# A nanobody against an archaeal 5'-deoxynucleotidase

The starting design was a 115-residue nanobody set against the 5'-deoxynucleotidase of a Micrarchaeota archaeon. All structures and outcomes here were computed, and none was measured in an experiment.

Target sequence: MDIVDFLYQAGSLKDVARSGWKTVGIEPESVSEHSYRTALIAYVLAKEAGVENTEKALLAALLHDIHEARTTDLHLVAKKYAKVDEDSARKDSMGAFEYFNSLFSDKAIMEIVDDADKLECIMQAKEYQDLGNPYVKDWIKNGSAQLKTEAAKKLCKRALERDSFNWLFEARK

Starting nanobody, numbered sequentially along the chain: QVQLVESGGALVQPGGSLRLSCAASGFSTSYGVARWYRQAPGKEREWVAGMLVLFGRTSYEDSVKGRFTISRDDARNTVYLQMNSLKPEDTAVYYCNVTTERTYWGQGTQVTVSS

Structure prediction before any mutation:
């Protein structure tokens, strides 16, 4: 895969909807939007956990769903009825950046990436809760219970205790 | 004096339209979160719509999606709820609130949808 084709593939993630949000009546974000904040969260979690290579966690998180340009984003119910060859899709998507497979084989990094992925969803659900939507409450509770690292549990607790738009209220001053 | 005042509630026929206003005085709604709630007689207050005012991000209760629109007029410091395709089930007292550094509530306006 040519590097230019990889970059156009990465850009196409803006056209891939996060289908799970439709199951709770929320306009879905794109996979690219999800990946942007997941990468930032992974970097923060890696620094808090004392992981040696925090840039590796950022990059792994940024690219963790690049294969969904090929597979789309299947929500949990759809996955019960569809078999997707994610390994082939990841391999084909990474042709220009072969060392990325070594990123996904690093267990310490991928634990942080998995928690960042969940925490991004929790924070997005919290934003909708703060707009008044009551239907995301169970999503937040269930997602929070699946966090594994202490860094993610601590950050999640802080995120849930704060109004998600407080930064904007303060910036007004 | 800080207050929110709702207006525009009326009696309308099924299928009709109505625009509710929530006028703020004494504070700006620009950097706030605006919400509409409704309460039918004998029922608990329920959330209808919310908006992050500056960026226009919105969320709606499923039963009103596509029929109701929350918006804001910067010049009038007023939040609106445009209600189209009204149904008898939409009959309620409608309340707005706005959160900035604290949350302000209005007193409510009555909407009645009946033949």
């Amino acid at each position: 895969m040519d590097i230019v084709d990889f970059l156009y593939q990465a850009g196409s993630l803006k056209d891939v909807a996060r289908s799970g949000w439709k199951t709770v009546g929320i306009e879905p974000e794109s996979v690219s939007e999800h990946s942007y904040r997941t990468a930032l969260i992974a970097y923060v979690l890696a620094k808090e956990a004392g992981v040696e290579n925090t840039e590796k966690a950022l990059l792994a998180a940024l690219l963790h769903d690049i294969h969904e340009a090929r597979t789309t984003d299947l929500h949990l119910v759809a996955k019960k009825y569809a078999k997707v060859d994610e390994d082939s899709a990841r391999k084909d998507s990474m042709g220009a950046f072969e060392y990325f497979n070594s990123l996904f084989s690093d267990k310490a990094i991928m634990e942080i990436v998995d928690d960042a992925d969940k925490l991004e969803c929790i924070m997005q659900a919290k934003e909708y809760q703060d707009l008044g939507n009551p239907y995301v409450k169970d999503w937040i509770k269930n997602g929070s219970a699946q966090l594994k690292t202490e860094a993610a549990k601590k950050l999640c607790k802080r995120a849930l205790e704060r109004d998600s738009f407080n930064w904007l209220f303060e910036a007004r001053k | 004096q800080v207050q929110l005042v709702e207006s525009g509630g009326a009696l309308v026929q099924p299928g009709g339209s109505l625009r509710l206003s929530c006028a703020a005085s004494g504070f700006s709604t620009s950097y706030g979160v605006a919400r509409w709630y409704r309460q039918a007689p004998g029922k608990e207050r329920e959330w209808v719509a919310g908006m992050l005012v500056l960026f226009g991000r919105t969320s709606y209760e499923d039963s009103v999606k596509g029929r109701f629109t929350i918006s804001r007029d910067d010049a009038r410091n007023t939040v609106y709820l445009q209600m189209n395709s009204l149904k008898p089930e939409d009959t309620a007292v409608y309340y707005c609130n706005v959160t900035t550094e604290r949350t302000y509530w209005g007193q409510g306006t009555q909407v009645t949808v009946s033949s």

The binder covered two largely helical patches. On the first, its Arg35 and Trp47 hydrogen-bonded to the backbone of target Asp130 and Leu131, respectively. Its Arg57 formed a salt bridge with target Glu127, and its Ser59 and Glu61 hydrogen-bonded to target Asn133 and Tyr135. On the second, binder Tyr31, Leu52, Leu54, Phe55 and Thr99 lay against a mostly hydrophobic stretch from target Phe165 to Arg172. Binder Val33 spanned both patches.

## CDR1 and the target's Leu168 and Arg172

Ser28Arg + Tyr31Trp + Arg35Ile was expected to hurt badly. In CDR1, Tyr31 had rested on target Leu168 and Arg172, Ser28 had grazed Arg172, and Arg35 had bonded to the Asp130 backbone. The variant had no reliable placement, so its contacts were unknown. A bulkier ring and a positive charge near the target's arginine may both have fitted poorly.

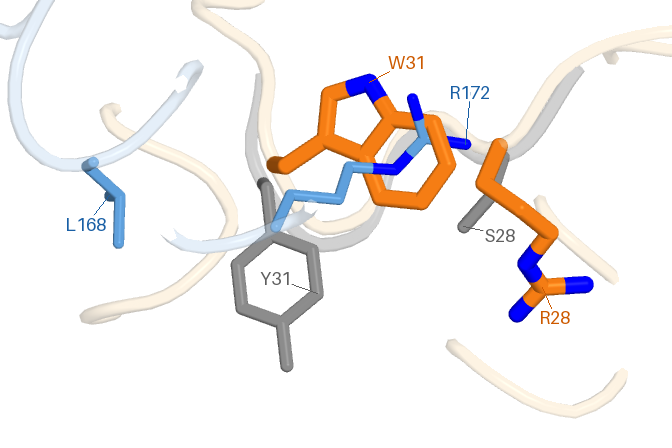
Tyr31Trp and Ser28Arg, overlaid on the earlier pose near target Leu168 and Arg172, with old side chains gray, new ones orange and target residues blue. Here and below, any dashes link polar atoms that lie close in one sampled model; the text goes by what most predictions agree on, which may be fewer bonds.

Ser28Glu + Tyr31Phe + Arg35Val was also expected to do great harm. Glutamate could in principle pair with target Arg172, and phenylalanine kept the ring, yet no dependable pose emerged. As before, a short branched residue replaced Arg35, perhaps too short to reach target Leu131.

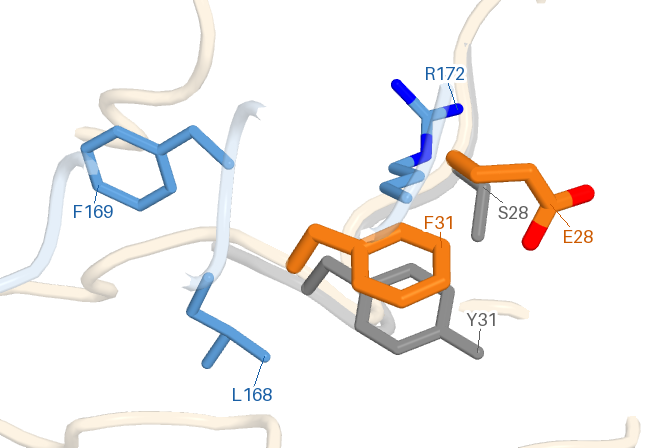
Tyr31Phe and Ser28Glu on the earlier pose, beside target Leu168, Phe169 and Arg172.

## The surfaces around target Leu131 and Phe169

The expected cost of Ser59Gly + Thr99Ile was large. In CDR2, Ser59 had nestled against target Tyr128 and Leu131 and hydrogen-bonded to Asn133, a bond glycine has no side chain to make. In CDR3, isoleucine added bulk where Thr99 had met target Phe169. Either change could explain why the binder found no clear position.

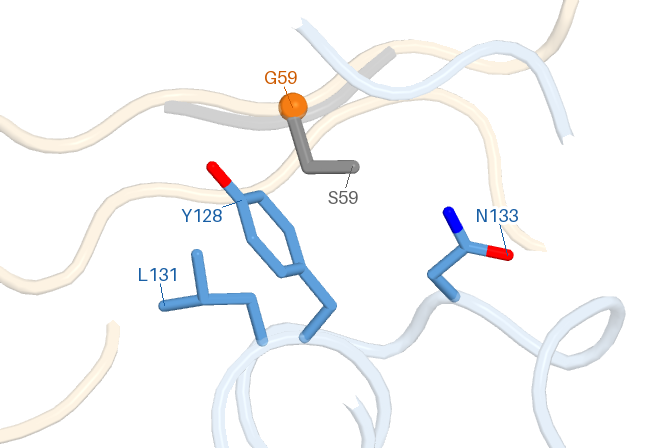
Ser59Gly superimposed on the earlier pose, with target Tyr128, Leu131 and Asn133.

Gly50Leu + Met51Trp + Thr100Val was expected to hurt severely. The two CDR2 residues had only brushed target Leu131, and Thr100 had only brushed Phe169. No credible complex formed, possibly because the enlarged side chains crowded the interface or the nanobody's own fold.

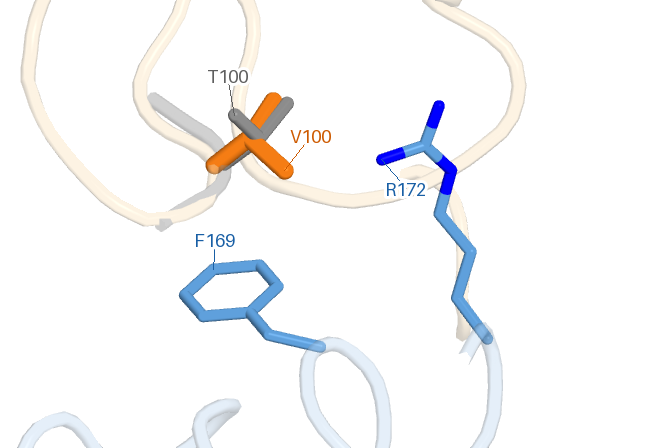
Thr100Val placed on the earlier pose near target Phe169 and Arg172.

Phe55Tyr + Glu101Thr was expected to be far worse than the running best, still the starting design. Phe55 in CDR2 had leaned on target Trp167, while Glu101 in CDR3 had skimmed Lys173. The pose became uncertain. An added hydroxyl might have disturbed the aromatic pairing, but the two changes were not separated.

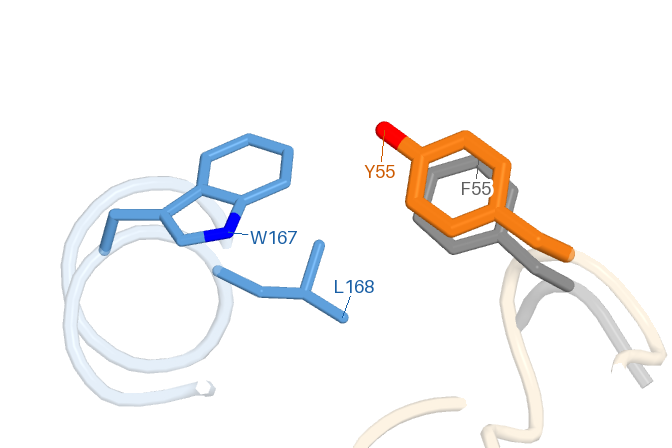
Phe55Tyr with target Trp167 and Leu168.

Heavy harm was expected from Tyr31Arg + Thr100Ile + Glu101His. The variant could not be placed reliably. It traded the ring lying on target Leu168 for a positive charge near Arg172, a plausible source of repulsion, and altered two light contacts with target Phe169 and Lys173.

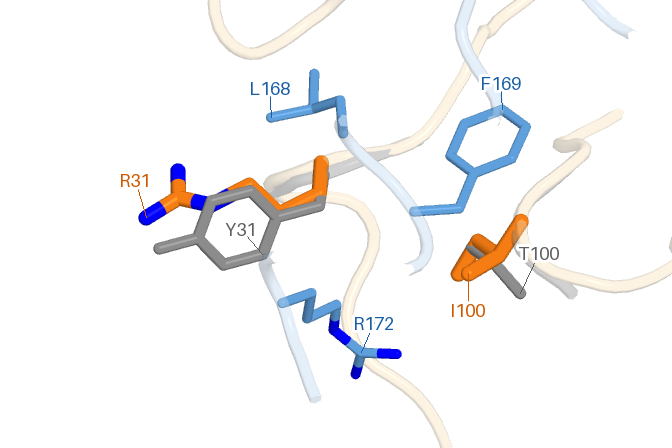
Tyr31Arg and Thr100Ile overlaid on the earlier pose, alongside target Leu168, Phe169 and Arg172.

## CDR2 and the target's Phe165 and Trp167

Arg35Lys + Leu52Tyr + Thr58Asp was expected to hurt greatly, and it yielded no trustworthy pose. Lysine preserved the charge at position 35. Tyrosine, however, was larger and more polar than the leucine touching target Phe165, and aspartate brought a charge to the fringe of target Tyr128 and Leu131. Those two changes seemed the poorer chemical matches.

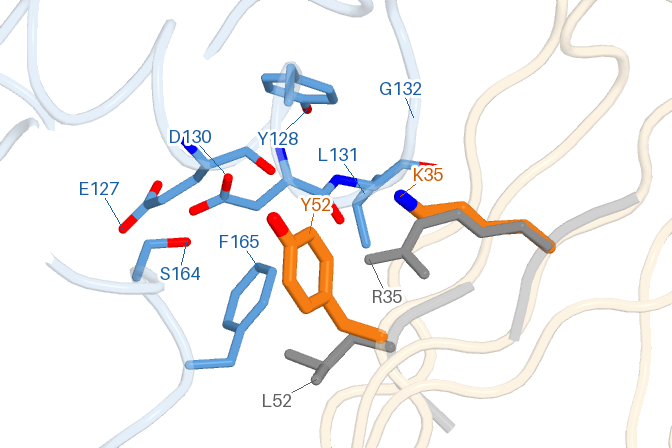
Leu52Tyr and Arg35Lys on the earlier pose, among target Glu127, Tyr128, Asp130, Leu131, Gly132, Ser164 and Phe165.

With Ser28Val + Gly50Thr + Phe55Tyr, the expected damage was again large. Positions 28 and 50 had made only glancing contact with target Arg172 and Leu131. This was the second design with Tyr55 to lose its footing, which cast suspicion on a hydroxyl beside target Trp167 without proving the case.

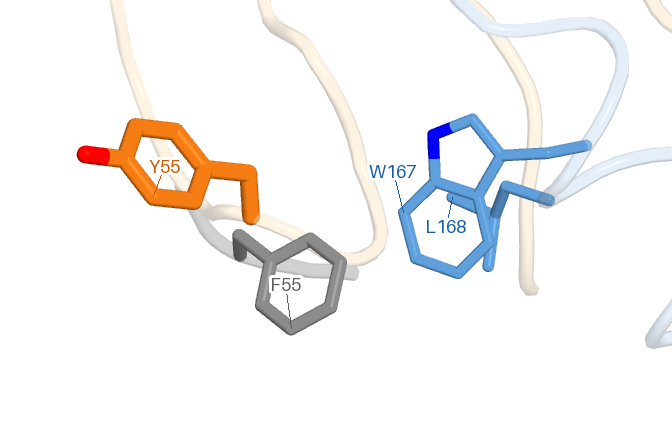
Phe55Tyr superimposed on the earlier pose beside target Trp167 and Leu168.

Leu54Arg + Phe55Ala + Thr100Asp was expected to hurt sharply. It put a charge where Leu54 had met target Leu168, stripped away the ring facing Trp167, and added another charge near Phe169. Losing so much nonpolar cover probably explained the absence of a settled pose.

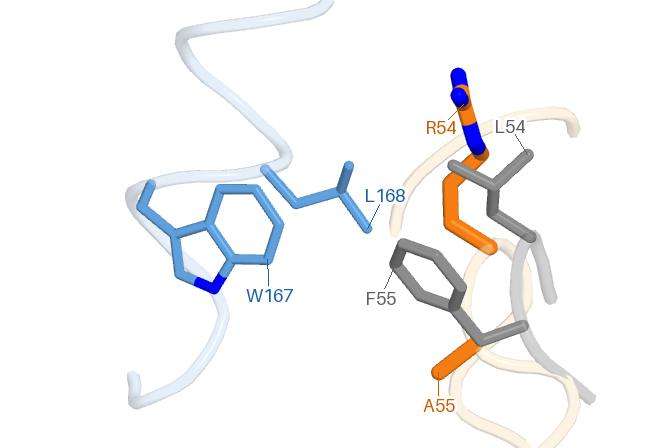
Leu54Arg and Phe55Ala on the earlier pose, with target Trp167 and Leu168.

Tyr31Arg + Arg35Gln + Phe55Met was expected to be a major setback. The rings against target Leu168 and Trp167 both gave way to flexible chains, and the residue beside target Asp130 lost its charge. With no dependable complex to inspect, the blame could not be divided.

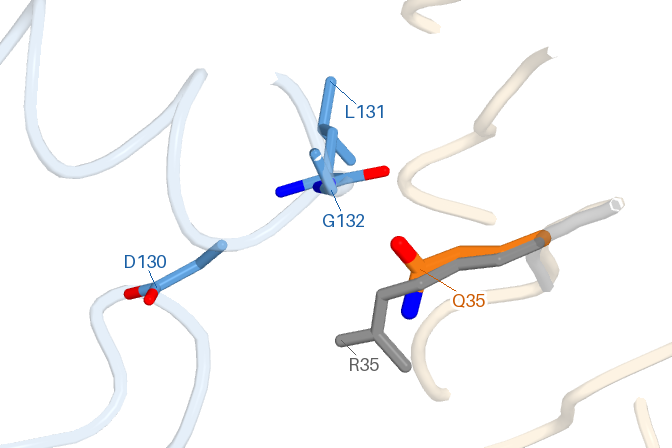
Arg35Gln overlaid on the earlier pose near target Asp130, Leu131 and Gly132.

Ser59Gly + Thr100Arg was expected to hurt a great deal and left the binder's position unresolved. It again removed the hydroxyl bonded to target Asn133, this time while placing a long cation near target Phe169. The repeat suggested that the serine mattered.

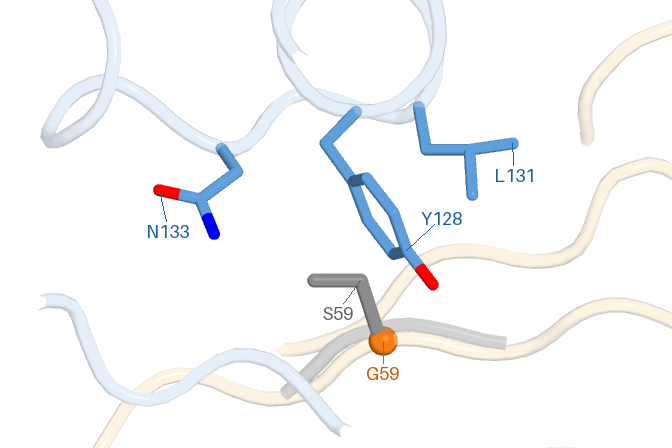
Ser59Gly placed on the earlier pose, facing target Tyr128, Leu131 and Asn133.

A steep decline was expected from Leu52Ile + Phe55Ser + Thr58Trp. These CDR2 changes reshaped the contact with target Phe165, offered Trp167 only a small polar partner, and put a large ring near Tyr128 and Leu131. No convincing pose remained, consistent with a need for phenylalanine at 55.

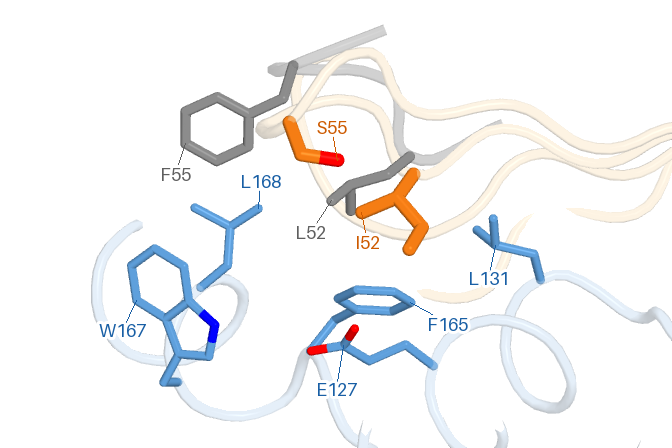
Phe55Ser and Leu52Ile on the earlier pose, with target Glu127, Leu131, Phe165, Trp167 and Leu168.

## The target's stretch from Glu127 to Asn133

Arg35Lys + Thr58Val + Arg102Asp was expected to help, and it became the running best. Lys35 gave up the hydrogen bond to target Asp130 and lay against Leu131 and Gly132. Val58 grazed target Tyr128 and Leu131 just as threonine had, and position 102 in CDR3 had no lasting target contact before or after. Binder Thr99 also slipped off target Phe169.

These contacts did not explain the gain. They did show that the Asp130 bond was dispensable here, and suggested that the earlier Lys35 design had suffered from Leu52Tyr or Thr58Asp.

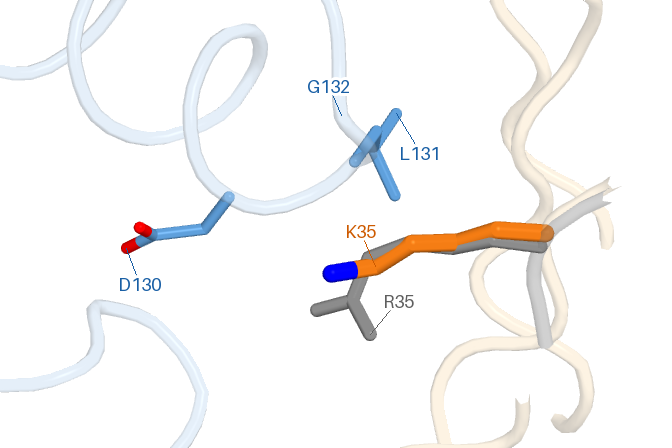
Arg35Lys beside target Asp130, Leu131 and Gly132.

Added to that design, Leu52Phe + Leu54Met + Ser59Ile was expected to hurt badly. The leucines against target Phe165 and Leu168 became differently shaped hydrophobic residues, and isoleucine could not keep the bond to target Asn133. The pose was no longer reliable, so greater hydrophobic bulk apparently did not suffice.

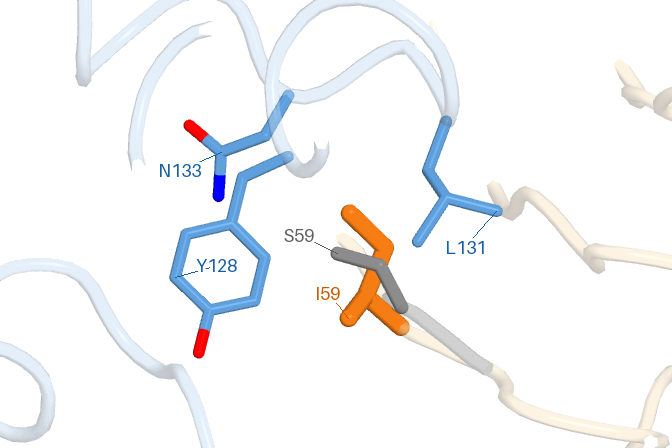
Ser59Ile with target Tyr128, Leu131 and Asn133.

Leu54Glu + Arg57Ile was expected to fall far below the running best. Glu54 left target Leu168 and formed a salt bridge with Arg172. Ile57 lost the arginine's salt bridge to target Glu127 and its contact with Tyr128, and only grazed Leu131. The new ion pair apparently could not repay the old one plus the lost packing.

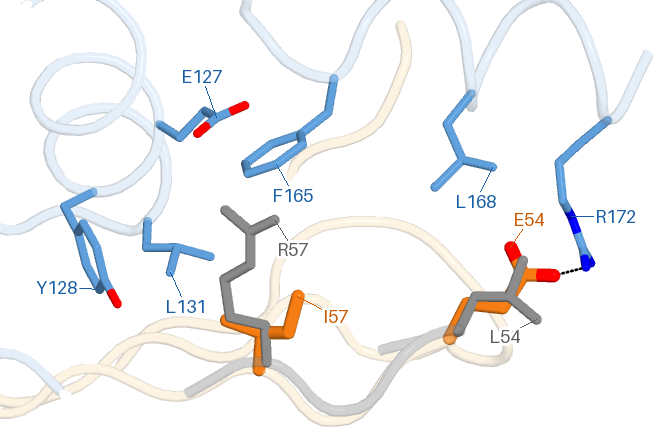
Arg57Ile and Leu54Glu among target Glu127, Tyr128, Leu131, Phe165, Leu168 and Arg172.

## CDR3 and the target's Phe169 and Lys173

Gly32Ser + Glu101Thr was expected to help, and both changes were carried forward. Ser32 in CDR1 brushed target Phe169 as glycine had. Glu101 had by then been resting on target Lys173; Thr101 kept that contact and added Phe169, while binder Thr99 returned to the same ring. Threonine's compact, partly nonpolar side chain may have suited this surface, though neither change was tested alone. The result also pointed toward Phe55Tyr as the likelier problem in the earlier Thr101 design.

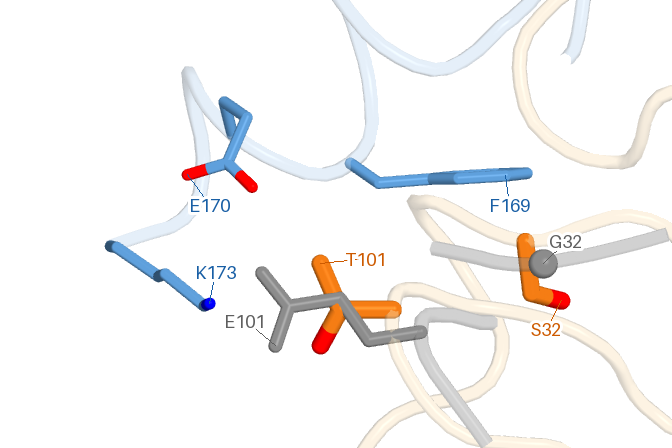
Glu101Thr and Gly32Ser near target Phe169, Glu170 and Lys173.

## The complex as a whole

The best design overall carried Gly32Ser + Arg35Lys + Thr58Val + Glu101Thr + Arg102Asp. It was expected to be far better than the start, although its predicted interface was only moderately certain.

Final nanobody: QVQLVESGGALVQPGGSLRLSCAASGFSTSYSVAKWYRQAPGKEREWVAGMLVLFGRVSYEDSVKGRFTISRDDARNTVYLQMNSLKPEDTAVYYCNVTTTDTYWGQGTQVTVSS

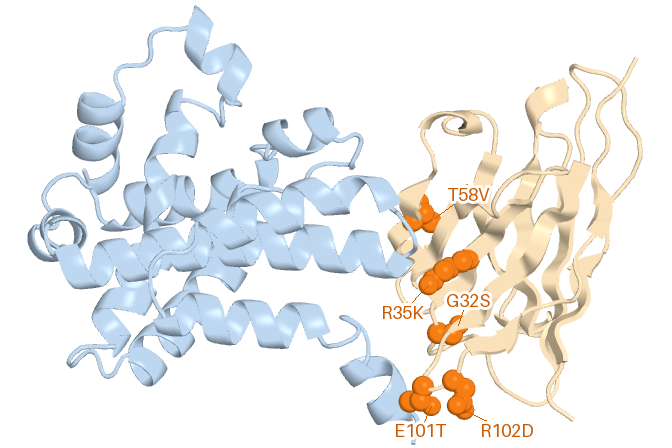
The final complex, with the target pale blue, the binder pale orange and side chains that differ from the start as orange spheres.

## What the target wants from a binder

The predictions favored nonpolar cover over target Phe165, Trp167, Leu168 and Phe169. The binder supplied it through rings at Tyr31 and Phe55, aliphatic side chains at Val33, Leu52 and Leu54, and compact threonines at 99 and 101.

Around target Leu131, they favored a long basic residue at binder position 35, Arg57 to pair with target Glu127, and a small hydroxyl-bearing Ser59 for target Asn133. Framework Trp47, Glu61 and Lys65 bonded to the target's Leu131 backbone, Tyr135 and Gly25 backbone, respectively, but were never varied.

The predictions argued against replacing binder positions 31, 52, 54, 55, 57 or 59, enlarging Gly50 or altering Thr100, and against trading established packing for a new salt bridge. Because changes always came in groups, these preferences were inferences, best supported at Phe55, Tyr31 and Ser59, where several different designs agreed.